# Antibody Fv variants against a biotin-requiring enzyme

The target is a biotin-requiring enzyme from Actinomycetota, possibly a single domain of it.

Target sequence: MAATVKLPKFGLTMEEATINEWVVGVGEAIEQGQTLATIESEKVEMELPSPASGIVAEHLVAVGETVPLGTPVAVIVADAAELESYEPRGG

Starting Fv and first reference, with VH and VL each numbered sequentially: VH: EVQLVQSGAEVKKPGSSVKVSCKASGYTLTFNAMHWVRQAPGQGLEWIGEILAWYDLIKYNQKFKDRATLTVDKSTSTAYMELSSLRSEDTAVYYCARKATLPHLLILDVWGQGTLVTVSS VL: DIQMTQSPSSVSASVGDRVTITCKASQSIRKYLAWYQQKPGKSPKLLIYKANNLGSGVPSRFSDSGSGTDFTLTISSLQPEDFATYFCQQIYRTPYTFGGGTKVEIK

Folding the sequences together gives this model.
């Protein structure tokens, strides 16, 4: 079952963030809590951990792109079989 | 200046627990992961775990999962590491260290001074 | 867990010598490696990370190279203040494991 990674709330005034780097690439395994990306909001860089274990199926947001809170930014699938059947959602 | 100041050395008996504090100043504690690392006498470094308070994330090295507890007190800007069921093999210097948040930086850039925990019968 | 194999465990060298330390990861960590310097009785200090990003105040005689599984720290001309133990750490996946350390001794 696929998990959608969404941009979480960072603080009282933060409403959007930029993806600075994808640390774990598409097709690579990731564990829950492992750093998936680095993100920046209001010039404060933070790590974005994965909420789930599995394989990164898609990055939905490009490096340098700024999106609001709650935006889906990545998809994690459970295993290689799910990855093989995964239909890209597009960015 | 970013600083991490740890609690003082402790001598403990086997089977007891220890709670090491790490007071942060010069930055907002909750936005950076706080890591805990130990070093037994004459040995290398061993990662215990991390806590990222703003994300409610705590990860432990599997070796310590059942005995270590990481917490943060936001009101005092202090992180804590508690290790239970102490054994003589847990004798080590325990460090807290902040994970950097500069672009492309995923490194431990500021370290506490270390806390020696001695476990002896 | 990603195993970090660091070599040599110690090296004895003279001031001015070129010193090379290696770390090998049990699986690809891409470029996500950091090097630390630790002097006796002190906490580790960040030295260099991610292909020659020097830590604050770190002299240019320190450099690193590598990607994937094989990484090298180089001290191009050893100075008396470089007597220390050096550790690599992979920063790719938890647990963020360290190499076993390399003690650099001045002859």
């Amino acid at each position: 079952m696929a998990a959608t990674v969404k941009l979480p709330k960072f603080g009282l005034t933060m409403e959007e963030a930029t993806i600075n780097e994808w640390v774990v690439g598409v097709g690579e395994a990731i564990e829950q809590g492992q750093t998936l990306a680095t993100i920046e909001s209001e010039k404060v860089e933070m790590e974005l951990p994965s909420p789930a274990s599995g394989i990164v199926a898609e990055h939905l947001v490009a490096v340098g792109e700024t999106v609001p809170l709650g935006t889906p930014v990545a998809v994690i699938v459970a295993d290689a079989a799910e990855l093989e059947s995964y239909e890209p959602r597009g960015g | 200046e970013v600083q991490l100041v740890q609690s003082g050395a402790e001598v403990k008996k086997p089977g007891s627990s220890v709670k090491v504090s790490c007071k942060a100043s010069g930055y907002t504690l909750t936005f950076n992961a706080m890591h805990w690392v130990r070093q037994a006498p004459g040995q290398g470094l061993e990662w215990i775990g991390e806590i990222l308070a703003w994300y409610d994330l705590i990860k432990y090295n599997q070796k310590f999962k059942d005995r270590a507890t990481l917490t943060v007190d936001k009101s005092t800007s202090t992180a804590y590491m508690e290790l239970s069921s102490l054994r003589s093999e847990d004798t080590a210097v325990y460090y807290c260290a902040r994970k950097a948040t500069l672009p492309h930086l995923l490194i431990l850039d500021v370290w506490g001074q270390g806390t020696l925990v001695t476990v002896s019968s | 867990d990603i195993q970090m194999t660091q070599s040599p465990s110690s090296v004895s060298a003279s001031v001015g010598d070129r010193v090379t330390i290696t770390c090998k990861a049990s699986q690809s960590i891409r470029k996500y490696l950091a090097w630390y310097q630790q002097k006796p009785g002190k906490s580790p200090k960040l030295l260099i990370y991610k292909a020659n990003n020097l830590g604050s105040g770190v002299p240019s005689r320190f450099s690193d190279s590598g990607s994937g599984t094989d990484f090298t720290l180089t001290i191009s001309s050893l100075q008396p203040e470089d007597f220390a133990t050096y550790f690599c750490q992979q920063i790719y996946r938890t647990p963020y494991t360290f190499g076993g350390g390399t003690k650099v001794e001045i002859k």

All structures and effects on binding described here are computed predictions, not measurements.

## CDR-L1 and the surrounding loops

Variant 1 combines VH P103T with VL R30G and Y32W. VH P103 grazes target E45, VL R30 hydrogen-bonds to the backbone of target V23, and VL Y32 lies against target E21 and V23, hydrogen-bonding to the glutamate. What do these mutations do to affinity?

Prediction: They lower it sharply, and the reference stays. No reliable pose emerges, so contacts cannot explain the result, though neither new VL residue can reproduce the old side chain's bonding exactly.

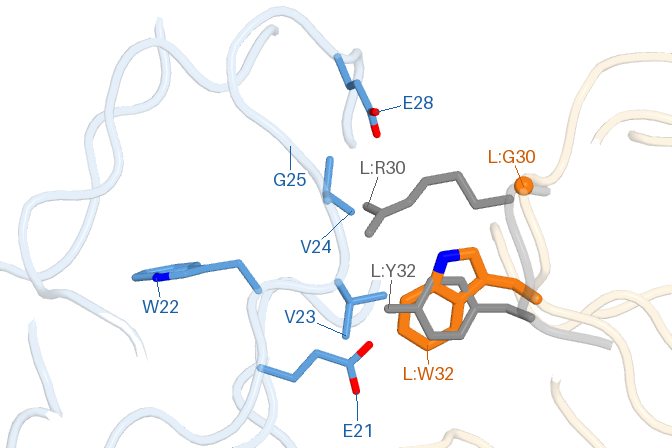
VL Y32W and R30G laid onto the reference pose, with old side chains gray, new ones orange and target residues, including E21 and V23, blue. Throughout, dashed lines are the polar contacts of just the one model drawn; the text goes by what most predictions agree on, which may be fewer bonds.

Variant 2 carries VH K59N with VL Y32R and R93Y. VH K59 and VL R93 hydrogen-bond to the target backbone at Q32 and A29 respectively, while VL Y32 meets target E21 and V23. Is binding tighter or looser?

Prediction: Much looser, so the mutations are dropped. The Fv cannot be placed with confidence. Arginine could in principle pair with target E21, but any such attraction appears insufficient in this combination.

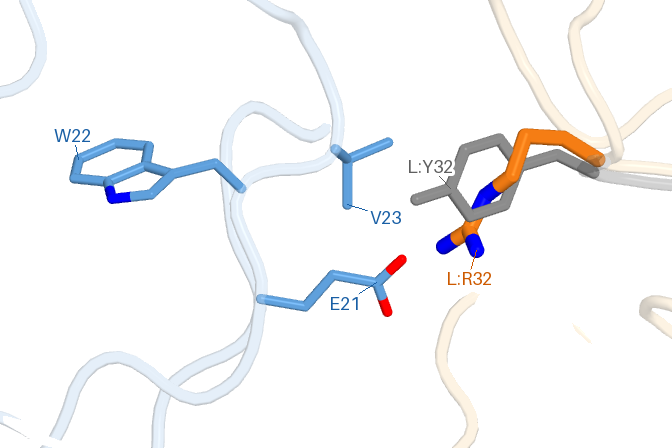
VL Y32R laid onto the reference pose beside target E21, W22 and V23.

Variant 3 replaces the same hydrogen-bonding residues with nonpolar ones: VH K59L, VL Y32F and VL R93L. Does this weaken or strengthen binding?

Prediction: It weakens binding, and the reference stands. There is no dependable pose to inspect. Phenylalanine preserves the ring, but none of the new side chains can hydrogen-bond, which may account for the loss.

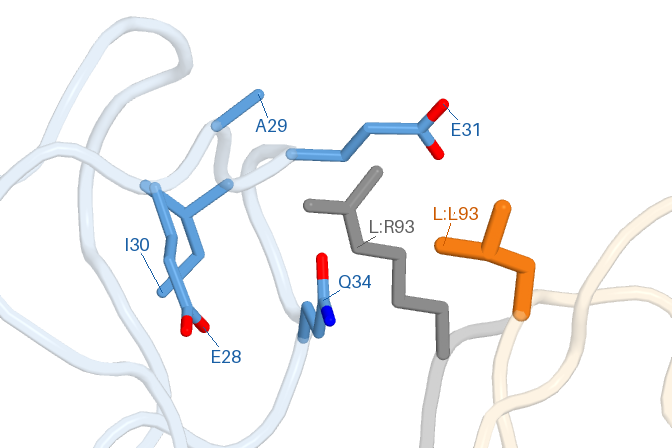
VL R93L near target E28, A29 and Q34.

Variant 4 pairs VH W54V with VL R30V. The tryptophan rests on target P8, F10 and M46, and the arginine bonds to the backbone of target V23. Is this a better binder than the reference?

Prediction: No, it is a poorer one and is set aside. Its pose is uncertain, but valine is plausibly too small to cover the hydrophobic patch, and it lacks arginine's polar tip.

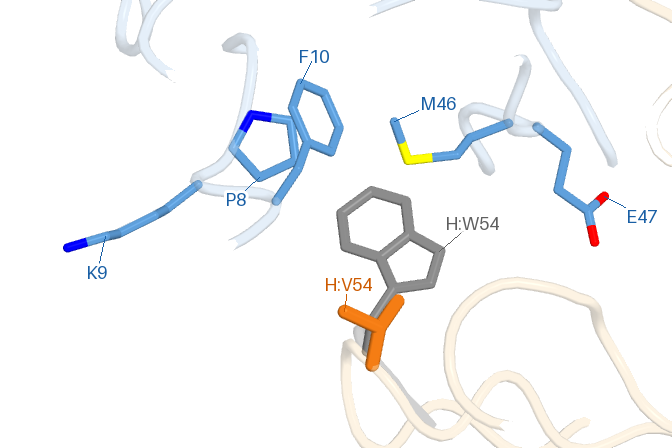
VH W54V laid onto the reference pose by target P8, F10 and M46.

## CDR-L3 and CDR-H2

Variant 5 introduces VH F31A and VL T94F. VH F31 only brushes target F10, M14 and M46, and VL T94 scarcely reaches target E31. Do these mutations affect binding at all?

Prediction: Yes, they strengthen it, and this variant becomes the reference. VL F94 settles against target G33 and Q34, while VH A31 just grazes target M46. VL R93 gains a salt bridge to target E28, and VH Y55 picks up target F10 and shifts its hydrogen bond from the backbone of target P49 to that of E47. The new ring may cover surface that threonine leaves exposed, although this pair alone cannot assign the credit.

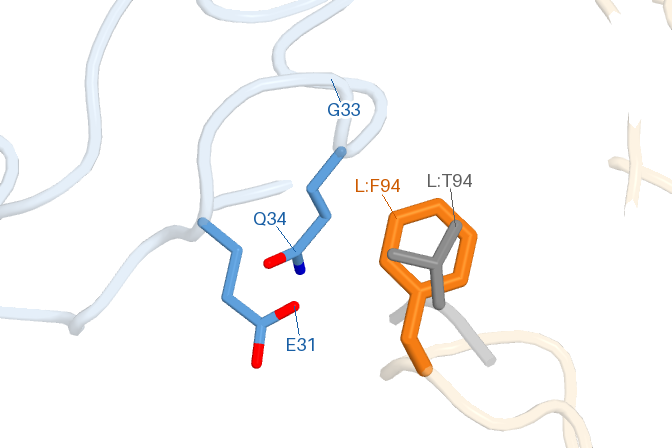
VL T94F beside target E31, G33 and Q34.

Variant 6 adds VH L52F, VH Y55F and VL R93Y. VH L52 touches target E47, VH Y55 bonds to that residue's backbone while covering target P8, F10 and P49, and VL R93 pairs with target E28. How would you characterise the effect on binding?

Prediction: Strongly favourable, giving a new reference. VH F52 spans target E47 and P49, and VH F55 keeps the tyrosine's packing without its hydrogen bond. VL Y93 gives up the salt bridge and only skims target Q34. Better nonpolar packing around the target's prolines probably outweighs the lost polar contacts, though the gain belongs to the mutations as a group.

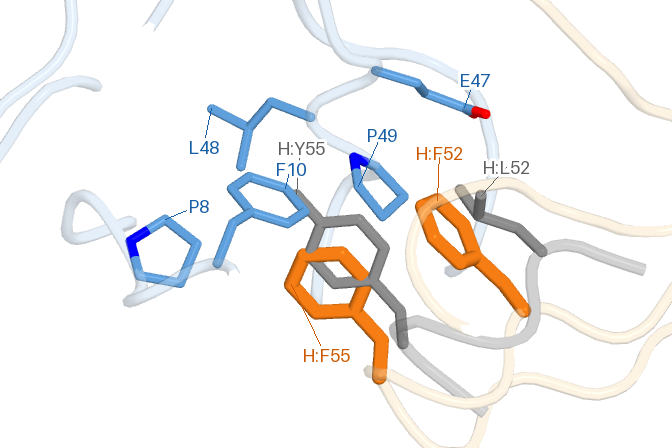
VH Y55F and L52F with target P8, F10, E47 and P49.

Variant 7 makes VH F55Y and L102F. VH F55 sits on target P8, F10 and P49, whereas VH L102 hardly meets target E21 and E45. What happens to affinity?

Prediction: It falls, and the reference is kept. VH Y55 regains its bond to the backbone of target E47 but leaves target F10, VH F102 remains peripheral, and VH H104 loses a backbone hydrogen bond to target E21. This fits a preference for a plain ring at VH 55, but L102F could also be responsible.

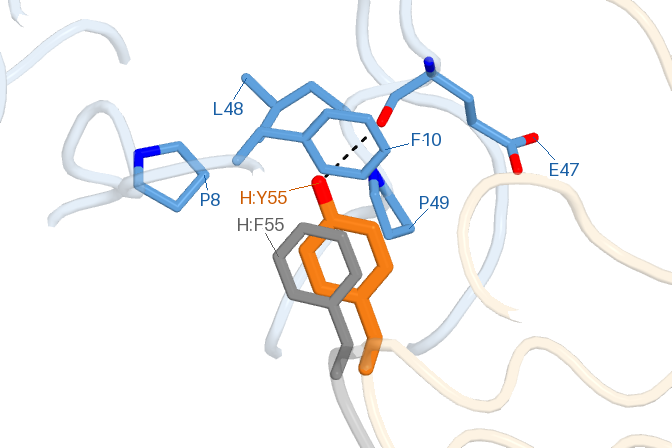
VH F55Y among target P8, F10, E47 and P49.

Variant 8 combines VH F52K and L57V with VL Y32M. VH F52 covers target E47 and P49, VH L57 lies against target Q32, G33 and P49, and VL Y32 engages target E21 and V23. Tighter or looser?

Prediction: Far looser, and nothing is carried forward. No trustworthy pose is available. A reasonable guess is that packing around target P49 suffers just as the tyrosine's bond to target E21 disappears.

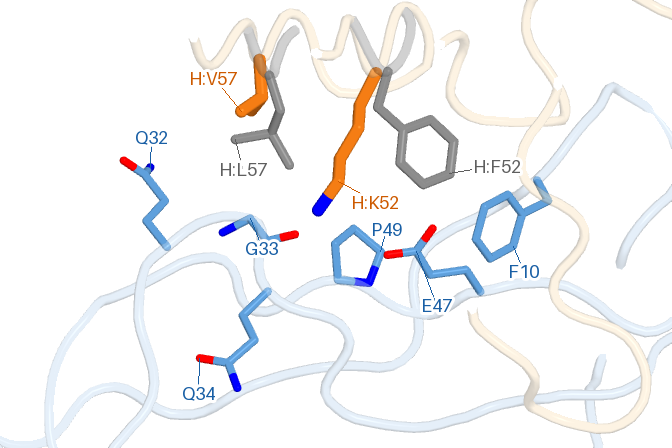
VH F52K and L57V laid onto the reference pose near target G33, E47 and P49.

## CDR-H3 and the acidic strands

Variant 9 is VH T101S alone, which removes a methyl group from a residue touching target T38 and E47. Does it weaken or strengthen binding?

Prediction: Neither; binding is about the same, and threonine stays. Serine keeps target E47 and loses T38, while VH P103 gains contact with target E45. The methyl group seems to matter little here.

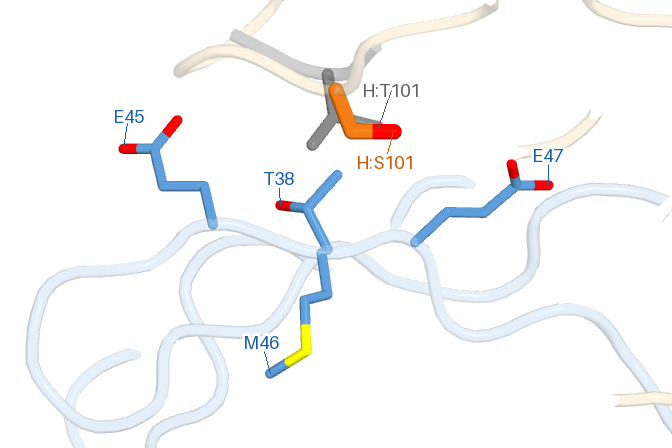
VH T101S with target T38, E45, M46 and E47.

Variant 10 is VH P103Y, replacing a proline that makes only glancing contact with target E21 and E45. Does it bind better than the reference?

Prediction: Yes, and it becomes the reference. The tyrosine itself merely brushes target E45, so its own contacts do not explain the gain. Nearby, VH T101 trades target T38 for packing against M46 and a hydrogen bond to the E45 backbone. VH H104 gains target N20 while losing its hydrogen bonds to target E21. Tyrosine in place of the rigid proline may let the loop sit better along the target strand.

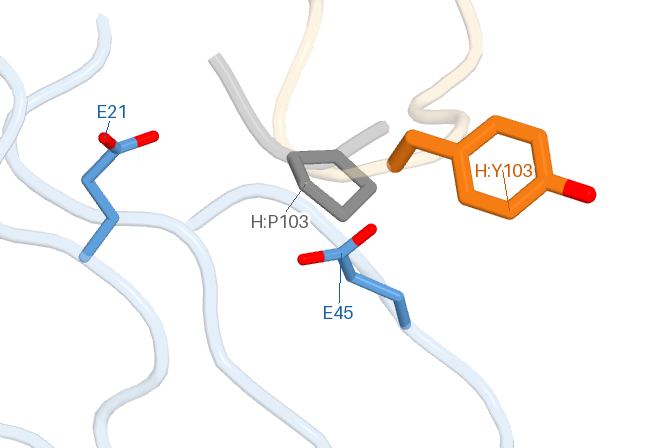
VH P103Y near target E21 and E45.

Variant 11 carries VH T101R and H104L. The threonine bonds to the target backbone at E45 and M46, and the histidine lies against target N20, E21 and E45, hydrogen-bonding to the last. Does binding change at all?

Prediction: Yes, it weakens greatly, so the reference holds. The pose is unresolved. Despite the acidic surroundings, arginine may be too long for this close approach, and leucine cannot supply histidine's side-chain hydrogen bond.

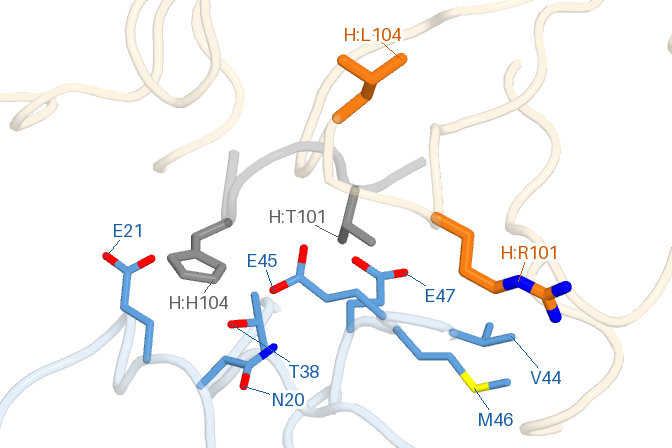
VH T101R and H104L beside target N20, E21, E45 and M46.

## CDR-H2 together with other loops

Variant 12 combines VH W54N with VL R30L and Y32W. VH W54 covers target F10 and G11 and bonds to the target backbone at K9. VL R30 bonds to the backbone of target W22 and V23, and VL Y32 to the side chain of target E21. What is the overall effect?

Prediction: Unfavourable; binding suffers and the variant is dropped. VH N54 bonds to the backbone of target F10 but loses the ring's packing. VL L30 hardly reaches target V23, and VL W32 rests on target E21 and V23 without a hydrogen bond. Lost aromatic cover and lost CDR-L1 bonds may both contribute.

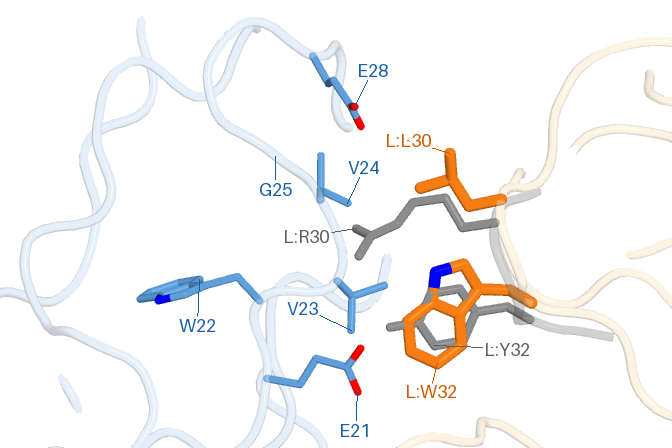
VL Y32W and R30L with target E21, W22 and V23.

Variant 13 makes VH L29F, W54F and T101R. VH L29 has no lasting target contact, VH W54 meets the target loop from K9 to G11, and VH T101 follows the target strand from E45 to E47. What does this do to affinity?

Prediction: It lowers it steeply, leaving the reference in place. VH F29 stays out of contact, VH F54 touches target P8, K9, F10 and M46, and VH R101 forms salt bridges with target E21 and E45. These attractive contacts do not explain the drop. The lost hydrogen bonds to the target backbone may matter more, or the larger residue at VH 29 may disturb its loop.

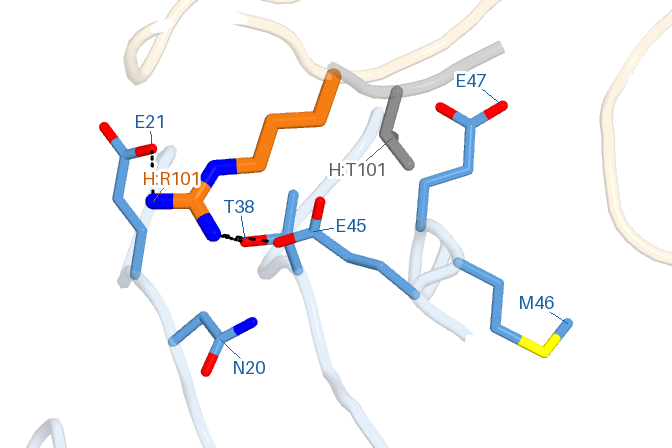
VH T101R among target N20, E21, T38 and E45.

Variant 14 pairs VH L57T with VH T101H. The leucine contacts target Q32, G33 and P49, and the threonine bonds to the backbone of target E45 and M46. Is the result tighter or looser?

Prediction: Much looser, and neither mutation is kept. No pose is reliable enough to interpret. Crowding at VH 101 would fit both the tolerated serine and the arginine variants, but reduced packing at VH 57 is also plausible.

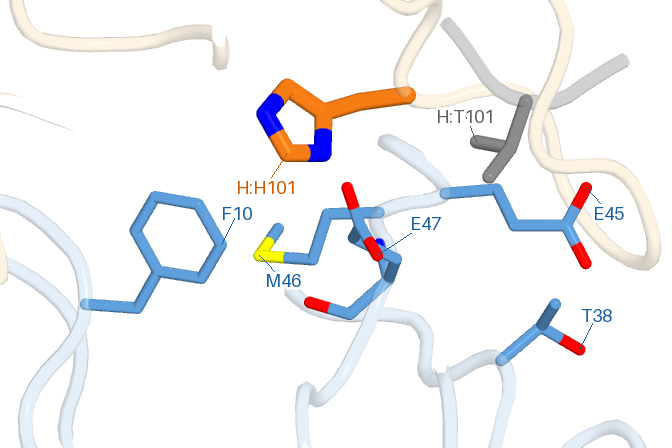
VH T101H laid onto the reference pose by target T38, E45, M46 and E47.

## CDR-L3 and the target loop around G33

Variant 15 is VL F94T alone, restoring the starting residue where phenylalanine lies across target E31, G33 and Q34. Does it weaken or strengthen binding?

Prediction: It weakens binding, so phenylalanine stays. Threonine hydrogen-bonds to target E31, and VL Y93 gains contact with target Q34, but these apparently do not replace the ring's packing. This isolates a contribution from VL F94 that variant 5 only suggests.

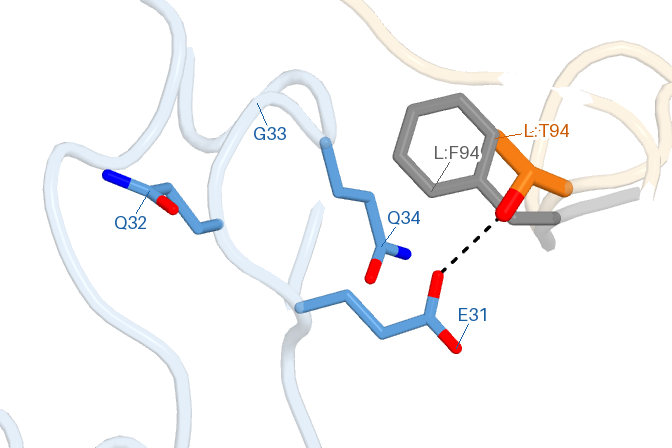
VL F94T beside target E31, Q32, G33 and Q34.

## What the target surface wants

The best design is variant 10, predicted to bind far better than the start. It carries VH F31A, L52F, Y55F and P103Y, with VL R93Y and T94F.

Final sequence: VH: EVQLVQSGAEVKKPGSSVKVSCKASGYTLTANAMHWVRQAPGQGLEWIGEIFAWFDLIKYNQKFKDRATLTVDKSTSTAYMELSSLRSEDTAVYYCARKATLYHLLILDVWGQGTLVTVSS VL: DIQMTQSPSSVSASVGDRVTITCKASQSIRKYLAWYQQKPGKSPKLLIYKANNLGSGVPSRFSDSGSGTDFTLTISSLQPEDFATYFCQQIYYFPYTFGGGTKVEIK

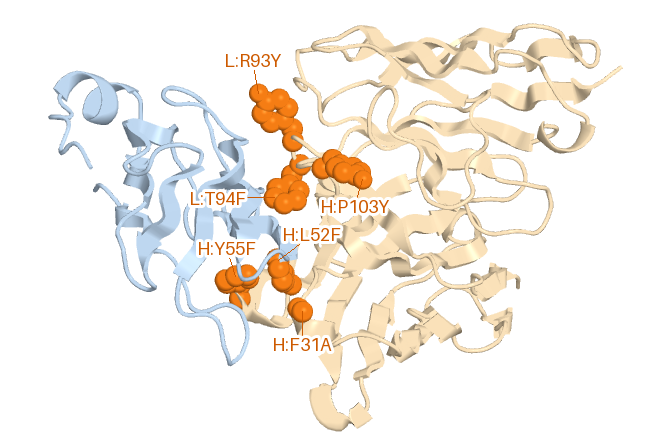
The final complex, with the target pale blue, the Fv pale orange and side chains that differ from the start as orange spheres.

The predictions favour aromatic rings at VH 52, 54 and 55 over target P8, F10 and P49, with VH L57 alongside. They also favour phenylalanine at VL 94, against the target loop around G33, and tyrosine over proline at VH 103, probably for loop shape. Only these last two preferences rest on single mutations.

Along the target's acidic strands, the favoured design has a small hydroxyl side chain at VH 101, with VH K99 pairing with target E47 and VH H104 bonding to target E45. VL R30 holds the target backbone at W22 and V23, while VL K31 and Y32 engage target E21.

The predictions disfavour combinations that put bulky residues at VH 101, shrink the hydrophobic side chains of CDR-H2 or strip hydrogen-bonding groups from CDR-L1. They also suggest that a new salt bridge or hydrogen bond is a poor trade when it costs close packing or a good fit to the target backbone.